Engineer: The target is a dinitrogenase iron-molybdenum cofactor biosynthesis domain-containing protein from Desulfovibrionaceae, perhaps only one domain of it. The binder is a nanobody, and both chains are numbered straight through from their first residue.
Target sequence: MKIAVAARKKNNTYMVEPVFGRADLFVLVEENGNDRVVIENPYRDDTEAAGRKVAQWLIQEGVTTVLCGDVGAKTRFYLSEGGIFSGIGYDGTVDEALARFAAS
Starting nanobody: QVQLVESGGGLVQVGGSLRLSCVVSGSISSISVMGWYRQAPGKRREMVADIFNPSNIFYAGSVKGRFTISRDNAKKTSYLQMNNVKPEDTGVYYCRLISRSIYWGQGTQVTVSS

Modelled complex:
């Protein structure tokens, strides 16, 4: 199980991103929840199909859950076809989002 | 330790063709995406093509129908076939790959002459 949190960096803290495809970065958390990788969004500056390309990338990375403020309906469809659950309505810090998800 | 080496750039006449290659060297566990970006003088770098797998390929609208990206996973190589080139295709072409990190090549110049 691997969780991807759409995020941005603010004052040395990672905050949940409101819009999935335009996130500055993703925090990828491995199955145990303790190992994490921070990677820049490879499509942040793309003008075409950014959300779809990010979704396809996360599918290929073996992500099973995305946490974000919102994910557009078309992108949620692409994620779900790749077996990825979209957790929307998240805000605050990445750590707060992960804690809220674990409690749900 | 991962390096990307582009080749195949150079001068080409309007309407002509070029084939760019990008070879990945070094130890890498997996490659999610291989792609090509380009930058013209005074402009921002833009996506040209990304290949995830044979069924999931993305092209910039400006090159669709003229350029073809492919990859050979055994050789860790991507190719960009550029057909019917136009003056606006002039620029530095960069190979990019996405694995656990984002890697960029040094770039190869393509110049379309009339």
């Amino acid at each position: 199980m691997k969780i991807a949190v759409a995020a941005r960096k603010k004052n040395n803290t990672y905050m949940v991103e409101p819009v999935f495809g335009r996130a500055d970065l993703f925090v990828l958390v491995e199955e145990n929840g303790n190992d994490r990788v921070v990677i820049e969004n490879p499509y942040r500056d793309d003008t075409e199909a950014a959300g779809r390309k990010v979704a396809q990338w996360l599918i290929q990375e073996g992500v099973t859950t995305v946490l974000c403020g919102d994910v557009g309906a078309k992108t949620r469809f692409y994620l779900s076809e790749g077996g990825i659950f979209s957790g929307i309505g998240y805000d605050g810090t990445v750590d707060e989002a992960l804690a809220r998800f674990a409690a749900s | 330790q991962v390096q990307l080496v582009e080749s195949g750039g150079g001068l080409v006449q309007v309407g002509g063709s070029l084939r760019l290659s990008c070879v990945v060297s070094g130890s890498i566990s997996s490659i999610s995406v291989m792609g090509w970006y380009r930058q013209a003088p005074g402009k921002r770098r833009e996506m040209v093509a990304d290949i995830f797998n044979p069924s999931n390929i993305f092209y910039a609208g400006s090159v669709k129908g003229r350029f073809t990206i492919s990859r050979d996973n055994a050789k860790k190589t991507s190719y960009l076939q550029m057909n019917n080139v136009k003056p606006e295709d002039t620029g530095v072409y960069y190979c990019r790959l996405i694995s656990r990190s984002i890697y960029w090549g040094q770039g190869t110049q393509v110049t379309v002459s009339s």
How does the starting design sit?

Analyst: First, a caution: every structure and every verdict on binding here comes out of a computer model, and nothing has been measured at the bench. In the model, the nanobody covers a target strand (Val37 to Glu40), the loop after it (Asn41 to Ala49) and a helix (Arg52 to Glu61). From CDR2, binder Phe52 lies across target Tyr43, Lys53, Gln56, Trp57 and Gln60, while Phe58 rests on Ala49, Arg52 and Lys53. Asp50 hydrogen-bonds to target Tyr43, though it sits near the like-charged Asp46. In CDR1, Ser32 reaches Gln60 and Glu61. In CDR3, the Arg96 side chain bonds to the backbone of target Pro42, Ile98 meets Pro42 and Trp57, and Ile102 covers Glu40 and Pro42.

Engineer: Take the double mutant Phe58→Arg with Ser99→Lys. Is it a stronger binder than the template?

Analyst: Phe58 lies on target Ala49, Arg52 and Lys53, and Ser99 only grazes Ile39 and Glu61. The prediction is no, much weaker, so the template is unchanged. The model finds no trustworthy placement for the pair. Arg58 would set positive charge beside Arg52 and Lys53, a plausible problem, but with two mutations the blame can't be assigned.

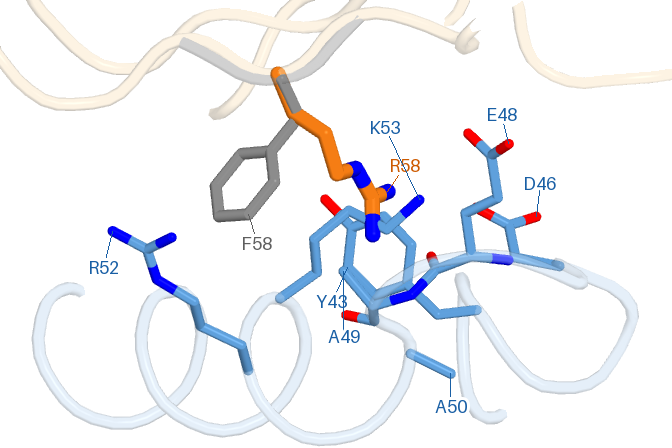
Phe58→Arg laid onto the earlier design's pose, near target Ala49, Arg52 and Lys53; the old side chain is gray, the new one orange and the target's residues blue. Only one of the repeated predictions is pictured each time, with dashes for its possible hydrogen bonds; some don't hold up in repeat predictions, and the text doesn't count them.

Engineer: Next, Phe52→Ile together with Arg96→Val. Should that mutant be considered a downgrade from the template?

Analyst: Phe52 spans target Tyr43, Lys53, Gln56, Trp57 and Gln60, and the Arg96 side chain bonds to the backbone of Pro42. Yes, a large downgrade is predicted, and neither mutation is kept. The modelled complex loses its definite arrangement. Ile offers less surface than Phe, and Val cannot replace Arg's hydrogen bond; either loss might matter, and this mutant can't separate them.

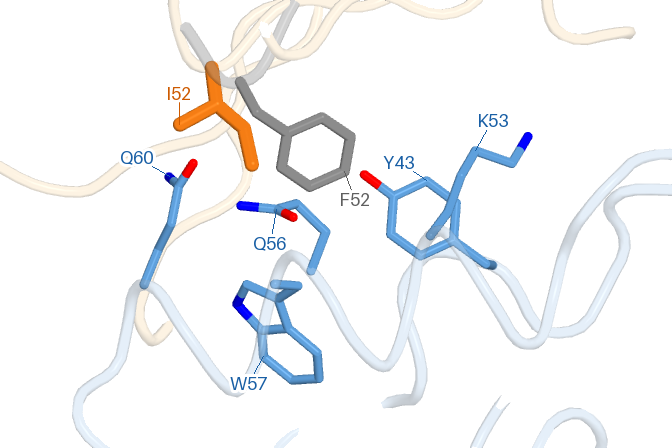
Phe52→Ile laid onto the earlier design's pose, with target Tyr43, Lys53, Gln56, Trp57 and Gln60.

Engineer: Now Ser99→Thr alone. How would binding shift?

Analyst: Ser99 makes only marginal contact with target Ile39 and Glu61. Binding would probably weaken, plainly but not as drastically as in the two double mutants, so Ser99 stays. The model can't place this mutant reliably either. The old contacts are too slight to explain the result; the extra bulk of Thr may be unwelcome, but that is a guess.

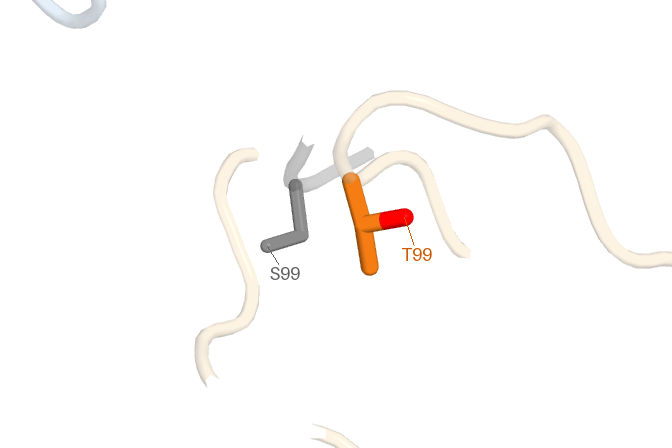
Ser99→Thr, with no target residue close enough to be drawn.

Engineer: Phe58→Gln, by itself. In which direction does it push binding?

Analyst: This is the same Phe58, resting on target Ala49, Arg52 and Lys53. The predicted direction is sharply downward, and the template stands. Again no dependable pose emerges. Gln carries no charge, so charge repulsion can't be the whole story at this position. The likelier reason is the loss of the aromatic ring, which Arg lacks too.

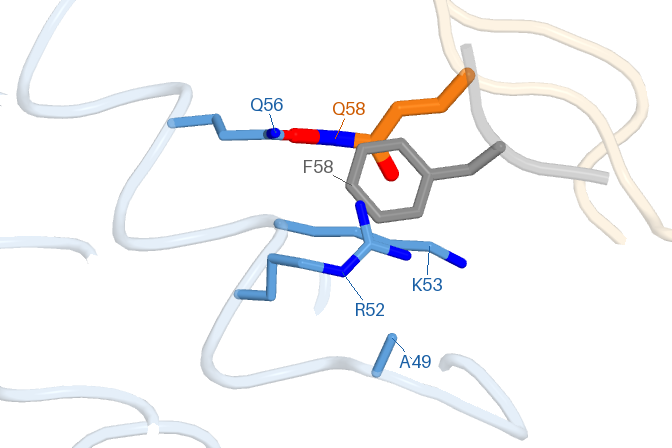
Phe58→Gln, with target Ala49, Arg52, Lys53 and Gln56.

Engineer: Phe52→Trp keeps an aromatic ring. Is that mutant a stronger binder than the template?

Analyst: The ring it replaces touches target Tyr43, Lys53, Gln56, Trp57 and Gln60. No: the mutant is predicted to be far weaker, and Phe52 remains. The model loses its grip on the interface. Since Trp is aromatic but larger, the likely inference is that this crowded spot has a size limit, and that aromaticity alone doesn't satisfy it.

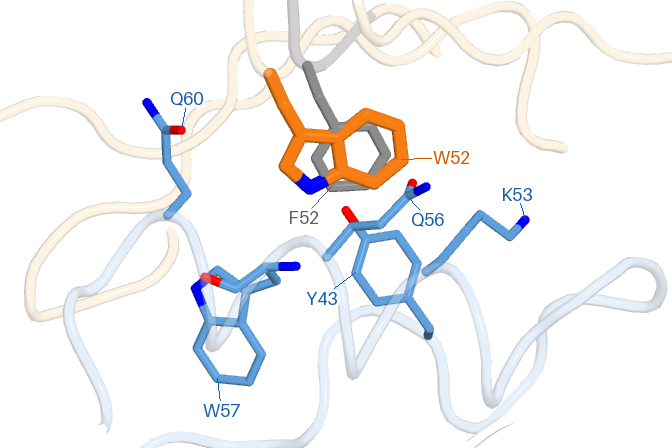
Phe52→Trp, with target Tyr43, Lys53, Gln56, Trp57 and Gln60.

Engineer: Asn56→Tyr, also in CDR2. Is it a downgrade?

Analyst: Binder Asn56 lies against the target's own Gln56. No, the mutant is a predicted upgrade, and Tyr56 joins the template. The new side chain still rests on target Gln56. Its larger aromatic face probably covers that residue better than the short Asn does.

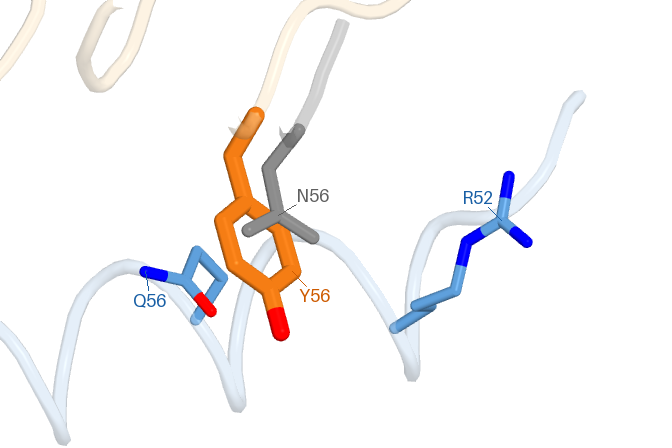
Asn56→Tyr, with target Arg52 and Gln56.

Engineer: With Tyr56 in place, how would binding shift if Arg100 in CDR3 became Asn?

Analyst: Arg100 lies against target Val37. Binding would probably strengthen, so Asn100 is carried forward beside Tyr56. Oddly, the contact thins: Asn100 just brushes Val37 and Ile39. Contacts alone don't account for the gain. One possibility is that a long, charged side chain is a poor match for these two hydrophobic residues.

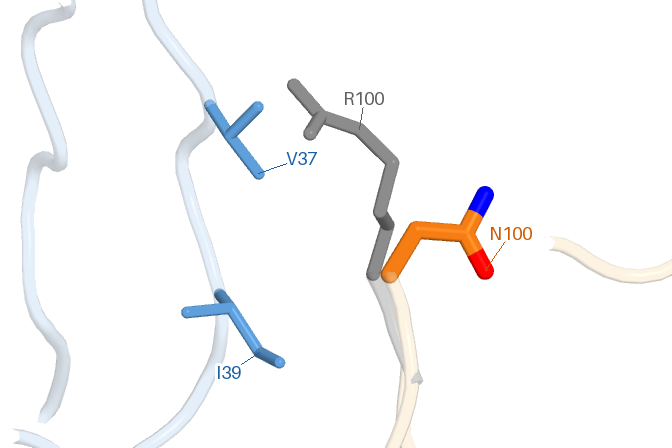
Arg100→Asn, with target Val37 and Ile39.

Engineer: Then Val33→Tyr with Phe58→Leu. Which way does that pair push binding?

Analyst: Val33 in CDR1 lies at the edge of contact with target Tyr43 and Trp57; Phe58 now rests on Arg52 and Lys53. The push is strongly downward, by prediction, and both mutations are dropped. No stable docking is recovered. Leu is hydrophobic but not aromatic, which fits the earlier inference about Phe58, yet the bulkier Tyr33 could equally be at fault.

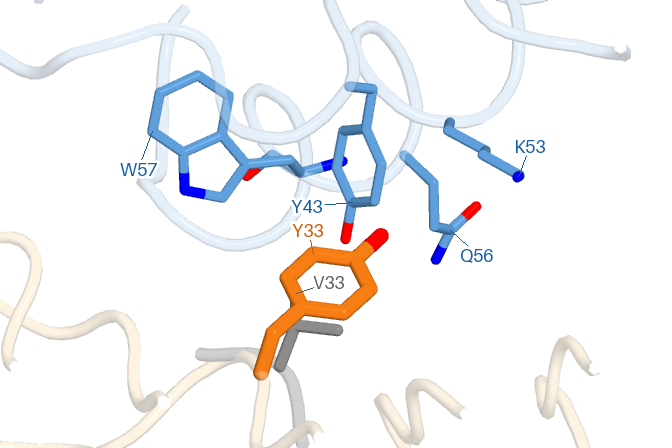
Val33→Tyr, with target Tyr43, Lys53, Gln56 and Trp57.

Engineer: A gentler change at Val33, to Leu, paired with Ser101→Tyr in CDR3. Is this mutant stronger than the template?

Analyst: Val33 has its slight contact with target Tyr43 and Trp57, and Ser101 skims Ile39. No, it is predicted to be much weaker, and the template keeps both residues. The model gives no convincing pose. Both new side chains are larger, so crowding is a fair suspicion, but the pair doesn't reveal which one matters.

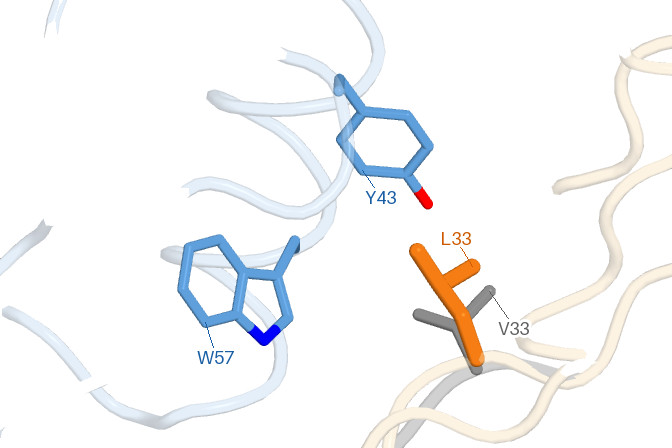
Val33→Leu laid onto the earlier design's pose, with target Tyr43 and Trp57.

Engineer: Asp50→Glu with Tyr56→Arg: should we call that a downgrade?

Analyst: In the template, Asp50 rests on target Tyr43 with the like charge of Asp46 nearby, and Tyr56 covers Gln56. Yes, a severe downgrade is predicted, and neither mutation is adopted. Yet the local contacts look healthy: Glu50 touches and hydrogen-bonds to Tyr43, and Arg56 does the same with Gln56. What disappears is Phe52's contact with Tyr43. That may be a clue, but it hardly explains so large a drop.

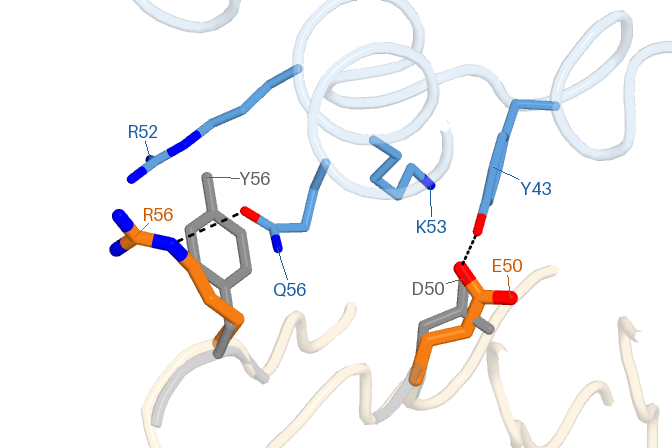
Asp50→Glu and Tyr56→Arg, with target Tyr43, Arg52, Lys53 and Gln56.

Engineer: Asp50→His on its own, then. How would binding shift?

Analyst: The residue replaced is the same Asp50, against target Tyr43 and close to Asp46. Binding would likely weaken a great deal, so Asp50 stays. The model cannot settle the mutant on the target. Removing the acid also removes a like charge beside Asp46, yet that brings no predicted benefit; the acidic group seems to be worth more than the repulsion costs.

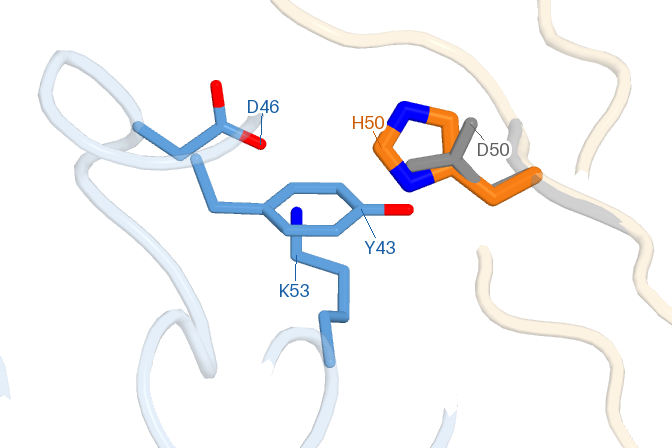
Asp50→His laid onto the earlier design's pose, with target Tyr43, Asp46 and Lys53.

Engineer: And Asp50→Val? In which direction does that go?

Analyst: The starting contacts are the same, Tyr43 with Asp46 nearby. Steeply downward, the model suggests, and the template is kept. There is no reliable pose here either. Val has neither the charge nor the hydrogen-bonding ability of Asp, consistent with a need for a polar, acidic group.

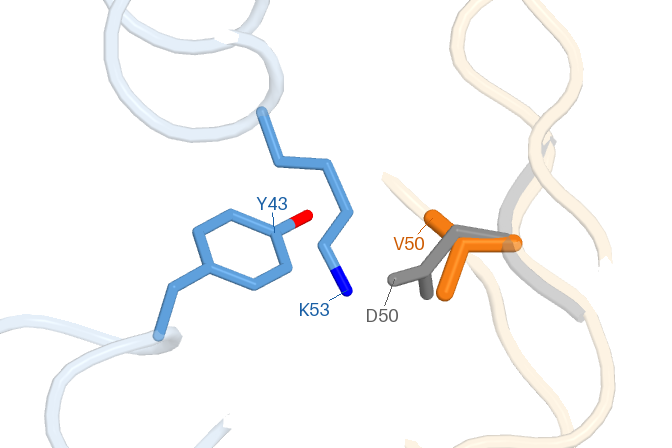
Asp50→Val laid onto the earlier design's pose, with target Tyr43 and Lys53.

Engineer: Back to CDR1, with Ser32→Asn. Is it a stronger binder than the template?

Analyst: Ser32 hydrogen-bonds to target Gln60 through its backbone and also bonds to Glu61. No, the two are predicted to be about equivalent, so Ser32 is retained. Asn32 keeps the backbone bond, and its side chain bonds to Gln60, Glu61 and the backbone of Trp57. Meanwhile, binder Tyr37 loses its hydrogen bond to Asp46, which may offset the gains.

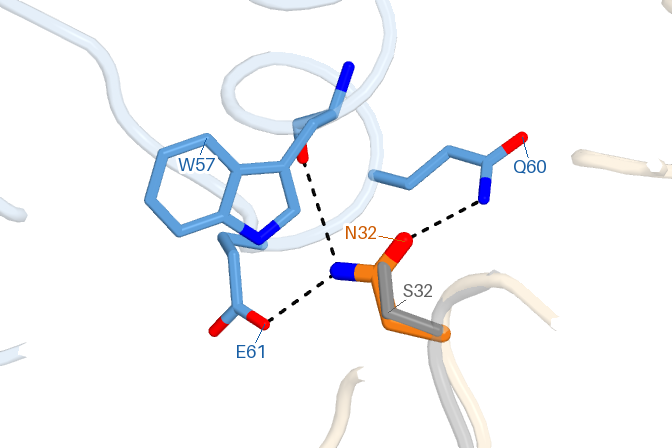
Ser32→Asn, with target Trp57, Gln60 and Glu61.

Engineer: Tyr59→Asn together with Ile102→Leu. Would that mutant be a downgrade?

Analyst: Tyr59 has no lasting contact with the target, while Ile102 covers Glu40 and Pro42. No, an upgrade is predicted, and both mutations enter the template. Asn59 still touches nothing steadily. Leu102 keeps Glu40 and Pro42 and adds Ile39, a sensible hydrophobic match, and Tyr56 gains a hydrogen bond to target Arg52. Still, the two mutations arrive together, so neither can claim the gain.

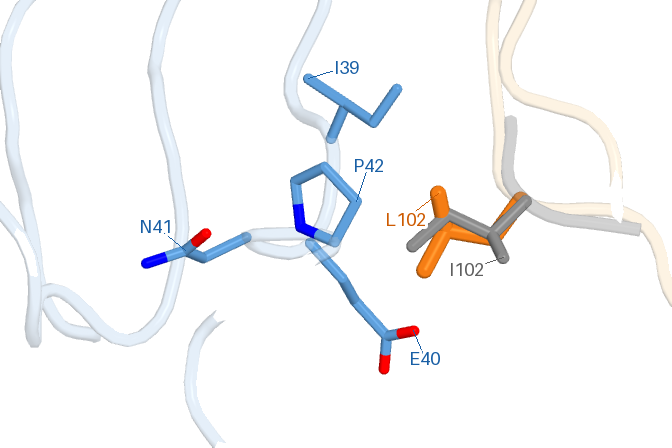
Ile102→Leu, with target Ile39, Glu40, Asn41 and Pro42.

Engineer: Arg96→His, alone this time. How would binding shift?

Analyst: The Arg96 side chain lies on target Pro42 and hydrogen-bonds to its backbone. Binding would probably weaken severely, and Arg96 is kept. The model no longer finds a firm position for the nanobody. His is shorter than Arg and probably can't make the same reach.

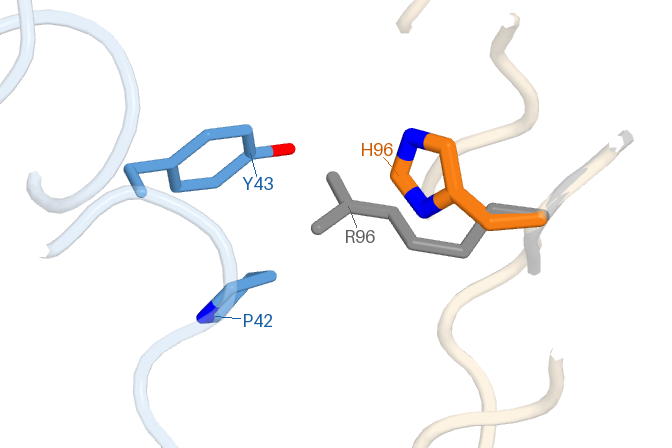
Arg96→His, with target Pro42 and Tyr43.

Engineer: Ser30→His, in CDR1. Which way does it push binding?

Analyst: Ser30 has no steady contact with the target. Upward, by prediction, so His30 joins the template. It now touches target Glu61 and hydrogen-bonds to it, and Asn100 settles more fully against Val37. A polar partner for the acidic Glu61 is the likely benefit.

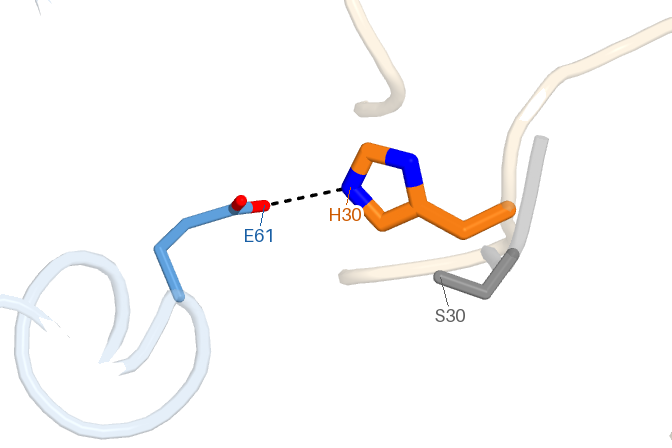
Ser30→His, with target Glu61.

Engineer: So where does the template end up?

Analyst: This last template is the best design overall, predicted to bind far better than the start. It carries Ser30→His, Asn56→Tyr, Tyr59→Asn, Arg100→Asn and Ile102→Leu.
Final nanobody: QVQLVESGGGLVQVGGSLRLSCVVSGSISHISVMGWYRQAPGKRREMVADIFNPSYIFNAGSVKGRFTISRDNAKKTSYLQMNNVKPEDTGVYYCRLISNSLYWGQGTQVTVSS

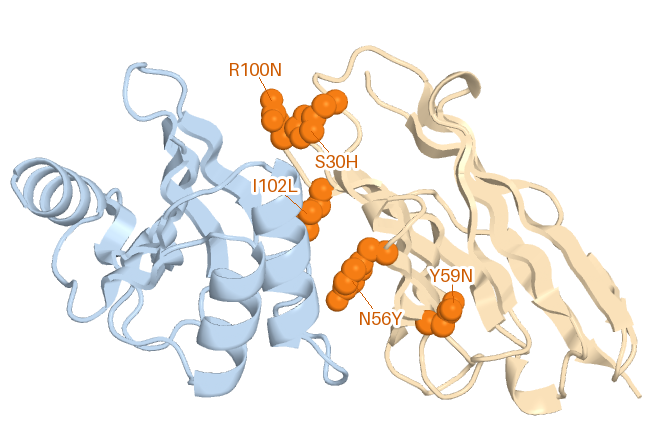
The whole final complex, with the target pale blue, the binder pale orange and the side chains that differ from the start shown as orange spheres.

Engineer: What does this target want from a binder?

Analyst: The predictions favor a Phe at binder position 52, lying across the helix and Tyr43; Trp fails there alone, and Ile fails in a pair. Position 58 also favors Phe, beside Arg52 and Lys53: Gln fails alone, while Arg and Leu fail in pairs. Position 50 favors Asp near Tyr43, since His and Val each fail; Glu fails too, but only alongside Tyr56→Arg. Position 96 favors Arg, whose side chain reaches the backbone of Pro42.

Around that core, the modelled gains come from a Tyr at 56 over Gln56, a His at 30 for Glu61, and Asn in place of Arg at 100, near Val37. Leu at 102 suits the hydrophobic Ile39 and Pro42, though its credit is shared with Tyr59→Asn. Position 32 tolerates Ser or Asn.

What the predictions advise against is swapping out the two Phe residues, removing the acid at 50 or shortening Arg96. They also urge caution with slight contacts: Ser99→Thr alone weakens predicted binding, and both pairs that enlarge Val33 fail, though their partners may share the blame.